Nanobody edits against a NadR/Ttd14 AAA domain-containing protein

The target was a NadR/Ttd14 AAA domain-containing protein from Bacillota, possibly just one domain of it. The site lay toward its C-terminal end, where a short strand runs beside a helix.

Target sequence: MRLREPVVAIVGVCAAGKTTLAAGLNAAGIRAYSVPQEHSVVRRLWKHLHPDANILVMLDARWETARRRRPEIRYGPERLEEQRRRLAYARAECDLYLPTDDLSIEDVRQRVLAFIETWKEKERT

Starting nanobody: QVQLVESGGGLVQVGGSLRLSCVVSGSISDLNIIGWYRQAPGKRREMVADIFSSGRALYAGSVKGRFTISRDNAKKTSYLQMNNVKPEDTGVYYCRLFGKGDYWGQGTQVTVSS

Structure prediction before any mutation:
Amino acid sequence: MRLREPVVAIVGVCAAGKTTLAAGLNAAGIRAYSVPQEHSVVRRLWKHLHPDANILVMLDARWETARRRRPEIRYGPERLEEQRRRLAYARAECDLYLPTDDLSIEDVRQRVLAFIETWKEKERT
Amino acid sequence: QVQLVESGGGLVQVGGSLRLSCVVSGSISDLNIIGWYRQAPGKRREMVADIFSSGRALYAGSVKGRFTISRDNAKKTSYLQMNNVKPEDTGVYYCRLFGKGDYWGQGTQVTVSS
């Protein structure tokens, strides 16, 4: 039986931690891509850019968290809500939705790694 | 369609033990994560522990070594064993099922008294 290797596309609002997660997964030997879906009118940008991705992870964060993480933000919470609208297809189709507001960088990485291990077990059956 | 019901909360003395249960009704995916969160009066809700269907558990630093999360996939139930409780453990404890969906229980009160 041929097992698919995990290939992860990561989407989410600005300041949710996409780039940091992608770097951590790649350092662990897992192919992972941060995708700027929140800035795109293309409904499924992650499929366009990475058609071989077989796991979609969506990160999220509340406005208060985004502002705390990126104090240089010069626009209000309405921009974040527009990003969520651009993420609507990802929210409906993701394999893992993970709000990061109460999670450290390590917490996020560990949860995604644990999810990938569970995904691998499902692939063997 | 998915419902989570917590039970087992109540009054417990400092240093004592209490076991919480969370029963999930409806469909559950092997890829879902069951978590326990808590909220003290006037504070934000915080993560306590998560457990995957594989049995892997993750803990907040404040409870590591004192609390143990477990799950029985056949019964669609998660347990939170709280040992050596402290006054700061007082709060409403919520069960959460997430990963694909995101569902919360109604909460169960835990009060630690001296």

The target's strand spanned L96 to P99, and the helix presented R111, A114, F115, T118, E121 and K122. Numbering is sequential along each chain, with no antibody scheme applied. All structures and outcomes here were computed, and no binding was measured. Each candidate was built on and compared with the best design so far, called the reference.

1. G99R ranked worse than the starting design. The binder's G99, in CDR3, had made a backbone-to-backbone hydrogen bond with target Y97, and with arginine there was no reliable pose. Such pairing brings two main chains close together, so a long side chain may have been hard to accommodate.

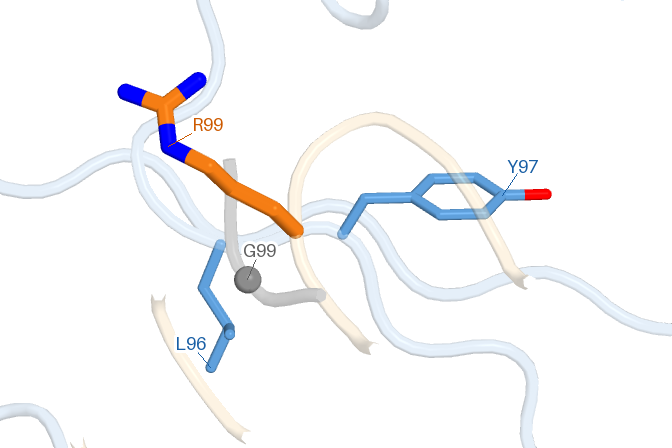
G99R near target L96 and Y97, with the old side chain gray, the new one orange and target residues blue. In every panel, a dashed line is a polar contact in that particular model; the text follows the consensus of the predictions, so the two can differ.

2. D30E left the ranking essentially unchanged and was not kept. Aspartate and glutamate at this CDR1 position both formed a salt bridge with target K122. The flexible lysine could apparently meet either acid, so the extra reach added nothing evident.

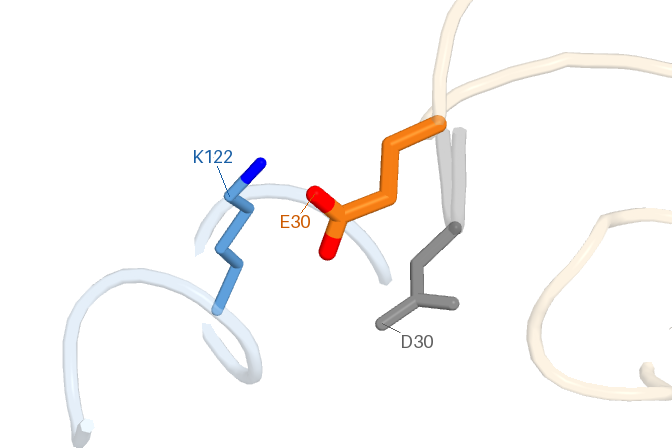
D30E beside target K122.

3. L58R+R96F+G99A ranked far worse. In the binder, L58 of CDR2 had rested against target Q110 and R111, R96 of CDR3 had grazed target P99, and G99 had paired with the strand. The candidate had no dependable pose. Placing arginine near R111 or losing the glycine could each have hurt, but the edits could not be separated.

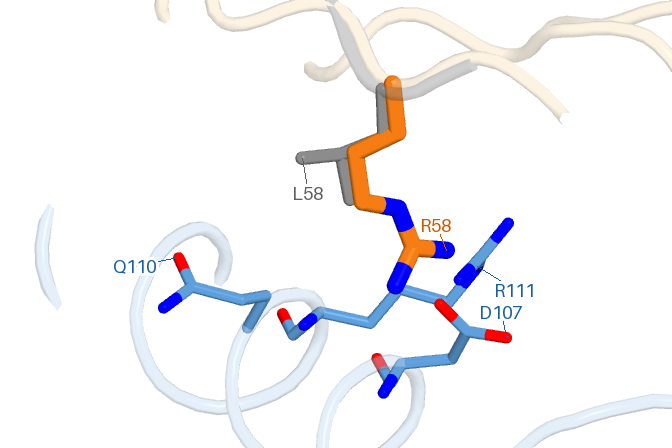
L58R near target D107, Q110 and R111, with the variant laid onto the earlier pose.

4. F98Y was predicted to bind far better and became the reference. The CDR3 ring still packed against target L98, while its new hydroxyl allowed a hydrogen bond to target R111. Tyrosine probably suited this spot because a hydrophobic side chain and a charged one lay within reach of the same ring. The gain came despite binder D30 losing its salt bridge with target K122.

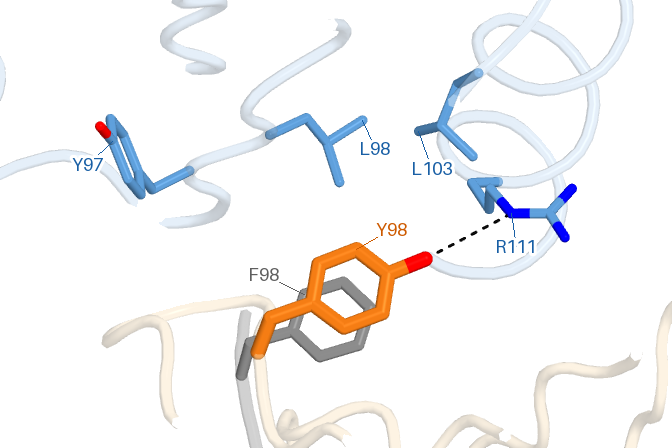
F98Y among target Y97, L98, L103 and R111.

5. With D50Q, the ranking fell far below the reference. The binder's D50, in CDR2, had packed against target R111 and formed a salt bridge with it, whereas the glutamine version could not be placed with confidence. An amide can hydrogen-bond but lacks the negative charge, which likely mattered here.

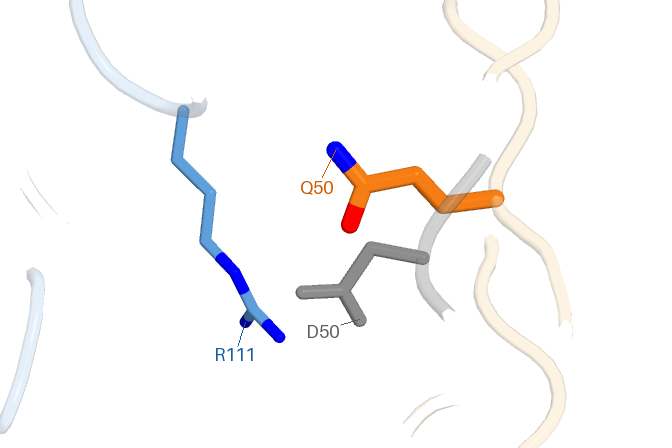
D50Q next to target R111.

6. G99L also ranked far worse. The reference had the backbone hydrogen bond to target Y97, but no trustworthy pose emerged with leucine. Since a neutral side chain fared badly too, bulk or the loss of glycine's backbone freedom seemed a better explanation than charge.

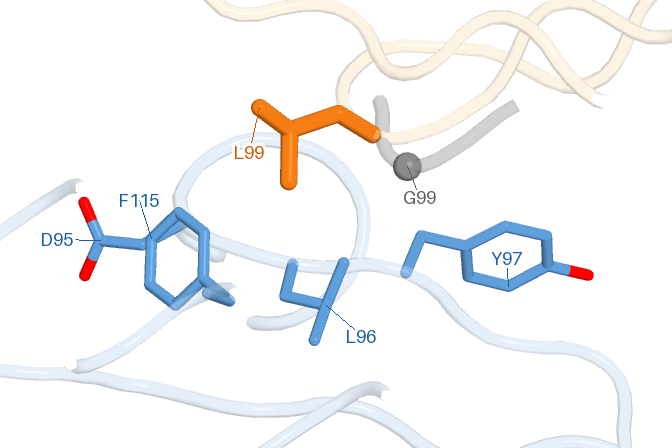
G99L with target D95, L96, Y97 and F115.

7. For G99W, predicted binding was far worse. Tryptophan only brushed target Y97, and the backbone bond was gone. Binder Y98 gained packing on target P99 and binder K100 bonded to the backbone of target A92, but the framework lost R45's salt bridge with target D102 and M47's packing on target L103. The large ring seemed to prevent close pairing with the strand.

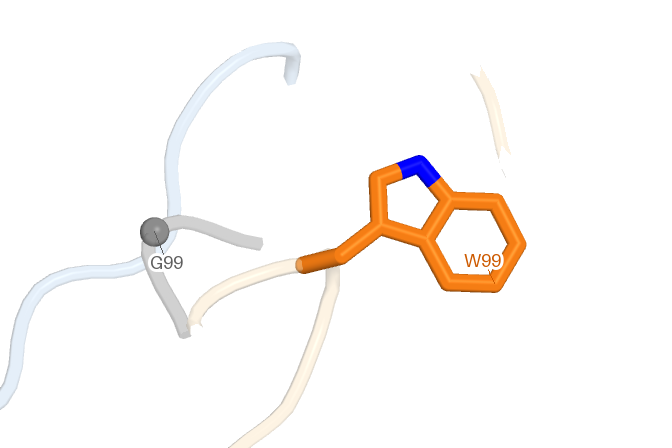
G99W, with the old binder laid onto the new pose and no target residue near enough to draw.

8. I33V+D50N+G101L ranked far worse. Binder I33, in CDR1, had lightly touched target L96 and L98, and G101, in CDR3, had been just within reach of target R91 and Y97. No convincing pose remained. Removing the D50 charge opposite target R111 was a plausible cause, given D50Q, though the other edits may have contributed.

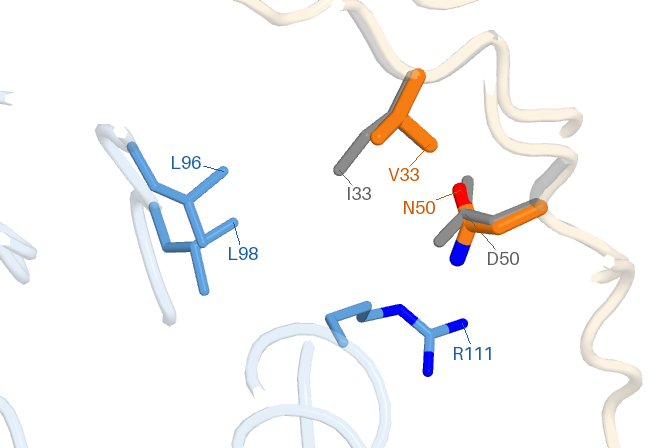
I33V and D50N near target L96, L98 and R111, with the variant laid onto the earlier pose.

9. S54T+R96N ranked better, and both edits were carried forward. In CDR2, threonine packed against target T118, which serine had hardly reached. In CDR3, asparagine gave up arginine's faint touch on target P99 and made no lasting contact. Binder L31 also gained packing on target W119, as did binder Y98 on target L96. Either the added methyl group or the removal of a long, positive side chain could have improved the fit.

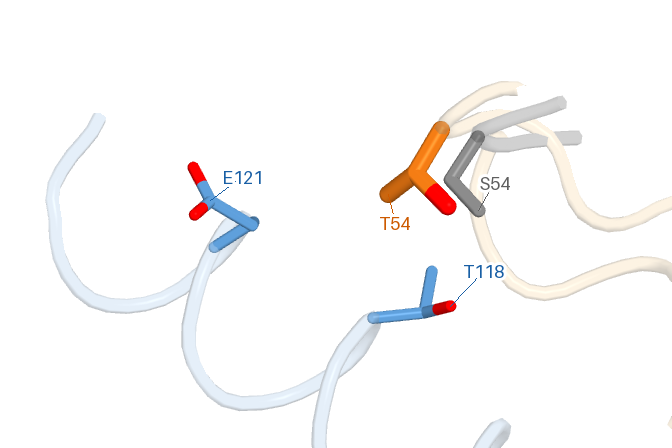
S54T beside target T118 and E121.

10. D30W+F52V+R56L was predicted to bind far worse. Binder W30 packed on target T118 and K122 and bonded to the T118 backbone, where aspartate had made little contact. In CDR2, F52 had covered target R111, A114 and F115, while valine reached A114 and T118, and binder I33 gained contact with F115. L56 touched target A114 as arginine had. These contacts did not clearly explain the drop or single out an edit.

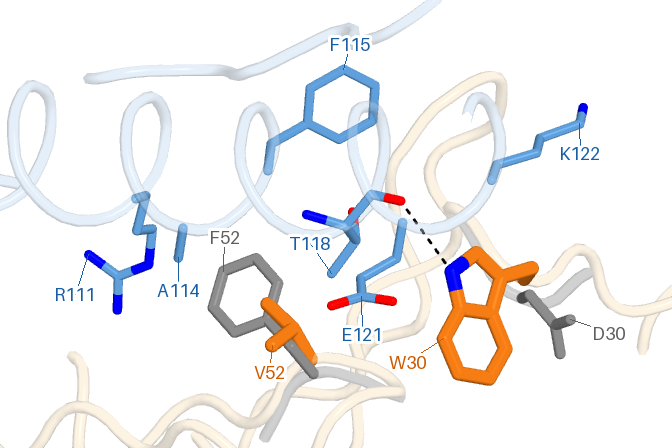
F52V and D30W with target R111, A114, F115, T118, E121 and K122.

11. L31P dropped far down the ranking. This CDR1 leucine had nestled among target F115, T118, W119 and K122, and proline kept only F115. Binder T54 also lost its packing on target T118, and framework Y37 its packing on target D102. Proline is shorter and constrains the backbone, so it probably could not fill this largely hydrophobic patch.

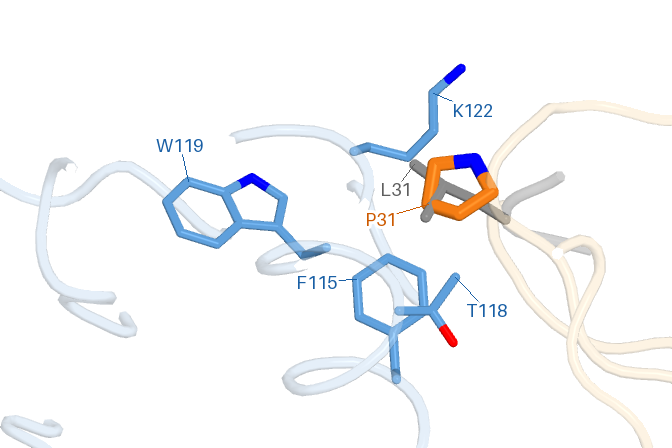
L31P against target F115, T118, W119 and K122.

12. L58S ranked far worse. Serine made no persistent contact where leucine had lain against target Q110 and R111. The pose shifted, and binder Y37 left target D102. The shift also separated binder R44 and R45 from nearby target arginines, but any relief from repulsion was evidently insufficient. Leucine seemed to help hold this pose.

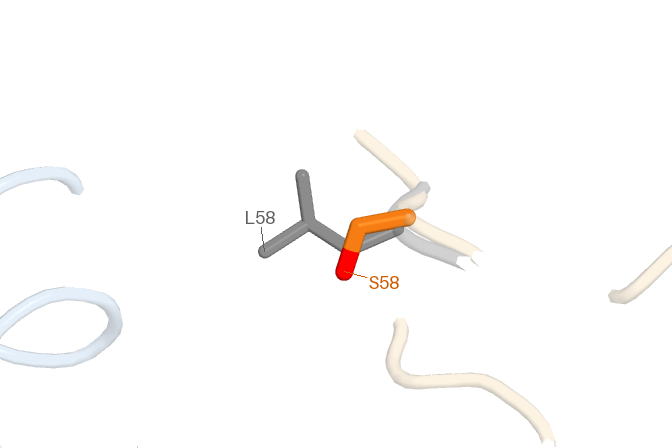
L58S, with the old binder laid onto the new pose and no target residue close enough to show.

13. Predicted binding was far worse for L31I, which gave no credible pose. Isoleucine is about as hydrophobic as leucine but branches nearer the backbone. Together with the proline result, this suggested that the patch around target F115 and W119 needed leucine's particular shape.

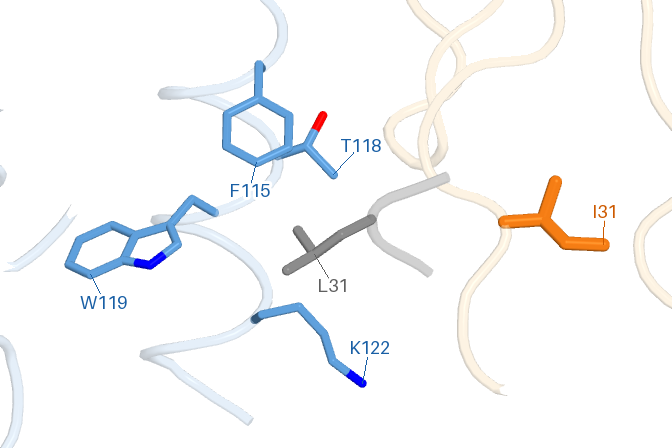
L31I near target F115, T118, W119 and K122, with the variant laid onto the earlier pose.

14. D50Y ranked far worse. Tyrosine merely skimmed target D107, Q110 and R111, and the salt bridge was lost. Binder I33 gained packing on target A114 and F115, and binder Y37 traded its contact with target D102 for a hydrogen bond to R111, without making up the difference. As with the amides, the missing charge was a likely cause.

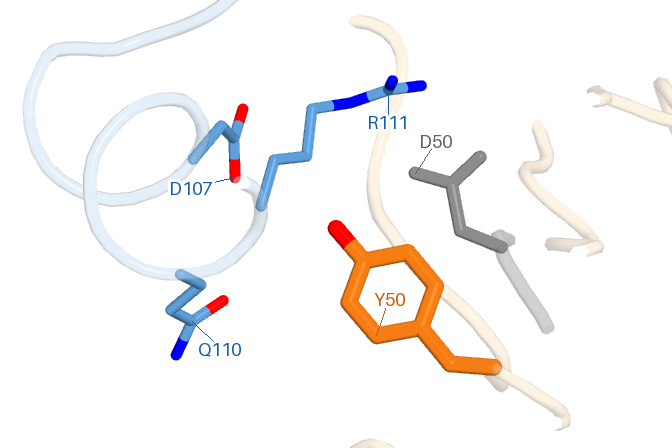
D50Y near target D107, Q110 and R111.

15. F52S+L58S+D102F ranked better and became the reference. In CDR3, aspartate had packed only on target Y97, whereas phenylalanine spread across Y97, L98 and P99. Binder S52 touched target T118 instead of R111, A114 and F115, and S58 had no stable contact. The pose shifted: binder I33 settled on target A114 and F115, binder Y37 bonded to R111, and binder L31 left T118. L58S had hurt on its own, so its effect apparently depended on the accompanying edits. The new ring was a plausible source of the gain, though it was not added alone.

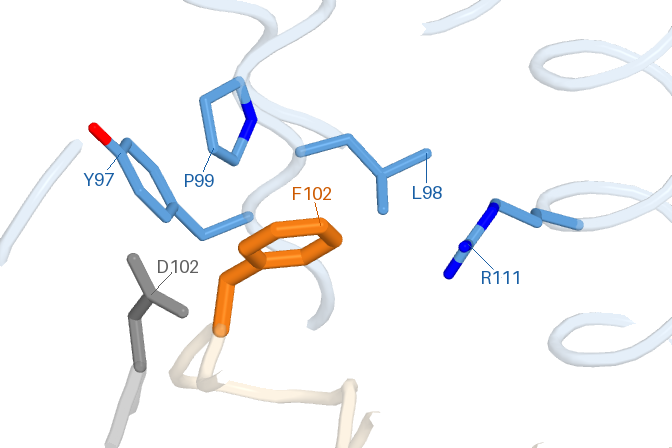
D102F with target Y97, L98, P99 and R111.

16. T54S ranked about level with the reference, so threonine stayed. Both residues hydrogen-bonded to target E121 and packed against it, and only threonine also touched target T118. In this pose, the methyl group seemed to matter little.

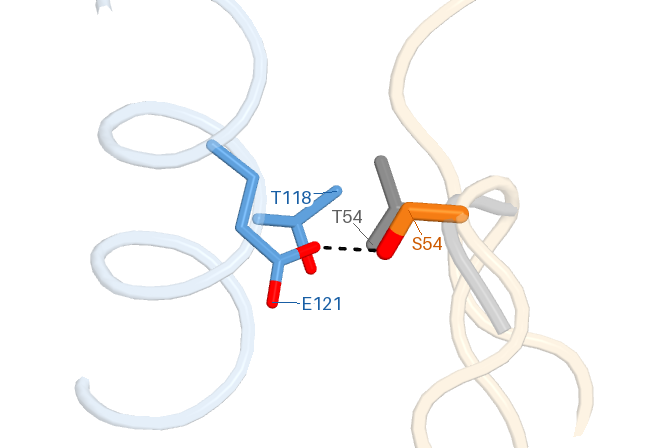
T54S beside target T118 and E121.

17. F102L was predicted to bind far worse. Leucine retained target P99 but lost Y97 and L98. Binder Y98 also came off target L98, and binder R56 lost its packing on target E121. Hydrophobicity alone apparently fell short, with a broad, flat ring needed to span this stretch of strand.

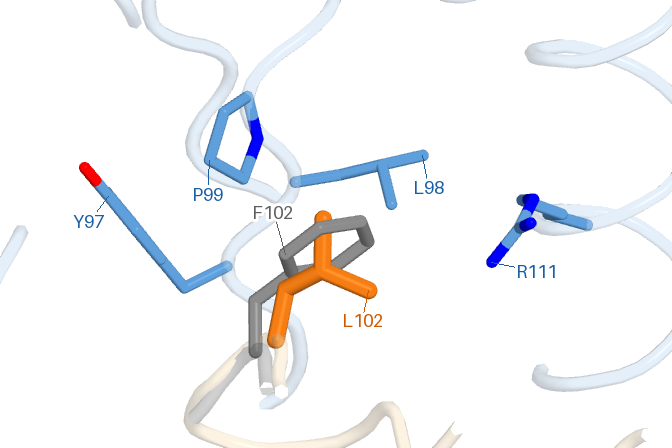
F102L with target Y97, L98, P99 and R111.

The best design overall was candidate 15, carrying F52S+S54T+L58S+R96N+F98Y+D102F. It ranked far better than the start and had a confidently predicted interface.

Final nanobody: QVQLVESGGGLVQVGGSLRLSCVVSGSISDLNIIGWYRQAPGKRREMVADISSTGRASYAGSVKGRFTISRDNAKKTSYLQMNNVKPEDTGVYYCNLYGKGFYWGQGTQVTVSS

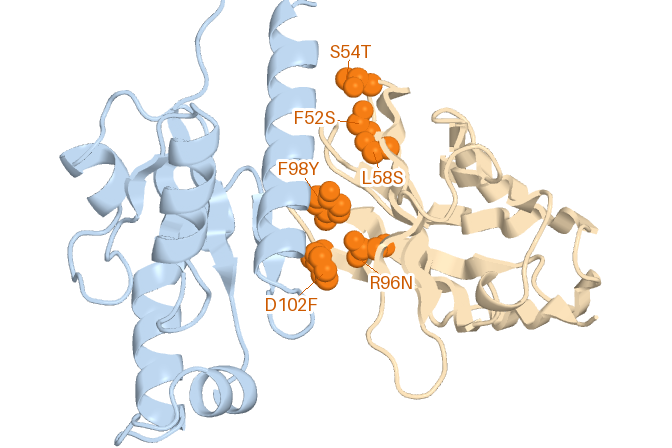
The whole final complex, with the target pale blue, the binder pale orange and side chains that differ from the start as orange spheres.

Along the target's strand, the predictions favored close backbone pairing flanked by aromatic rings. Binder G99 paired with target Y97, and binder K100 bonded to the target between R91 and D95. Tyrosine at binder 98 packed on target L96, L98 and R111, while phenylalanine at binder 102 covered target Y97 to P99.

On the helix, they favored leucine at binder 31 against target F115, W119 and K122, with binder I33 on A114 and F115. A small hydroxyl side chain at binder 54 suited target E121. Binder R56 formed a salt bridge with that glutamate, and binder Y37 and N96 hydrogen-bonded to target R111, although none of those residues was tested alone.

The predictions argued against replacing binder G99, reshaping L31 or shrinking F102 to leucine. They also favored keeping the acid at binder 50, though that evidence came from the earlier pose and its salt bridge was not seen in the final one. Serines at binder 52 and 58 were favored only as a package with F102.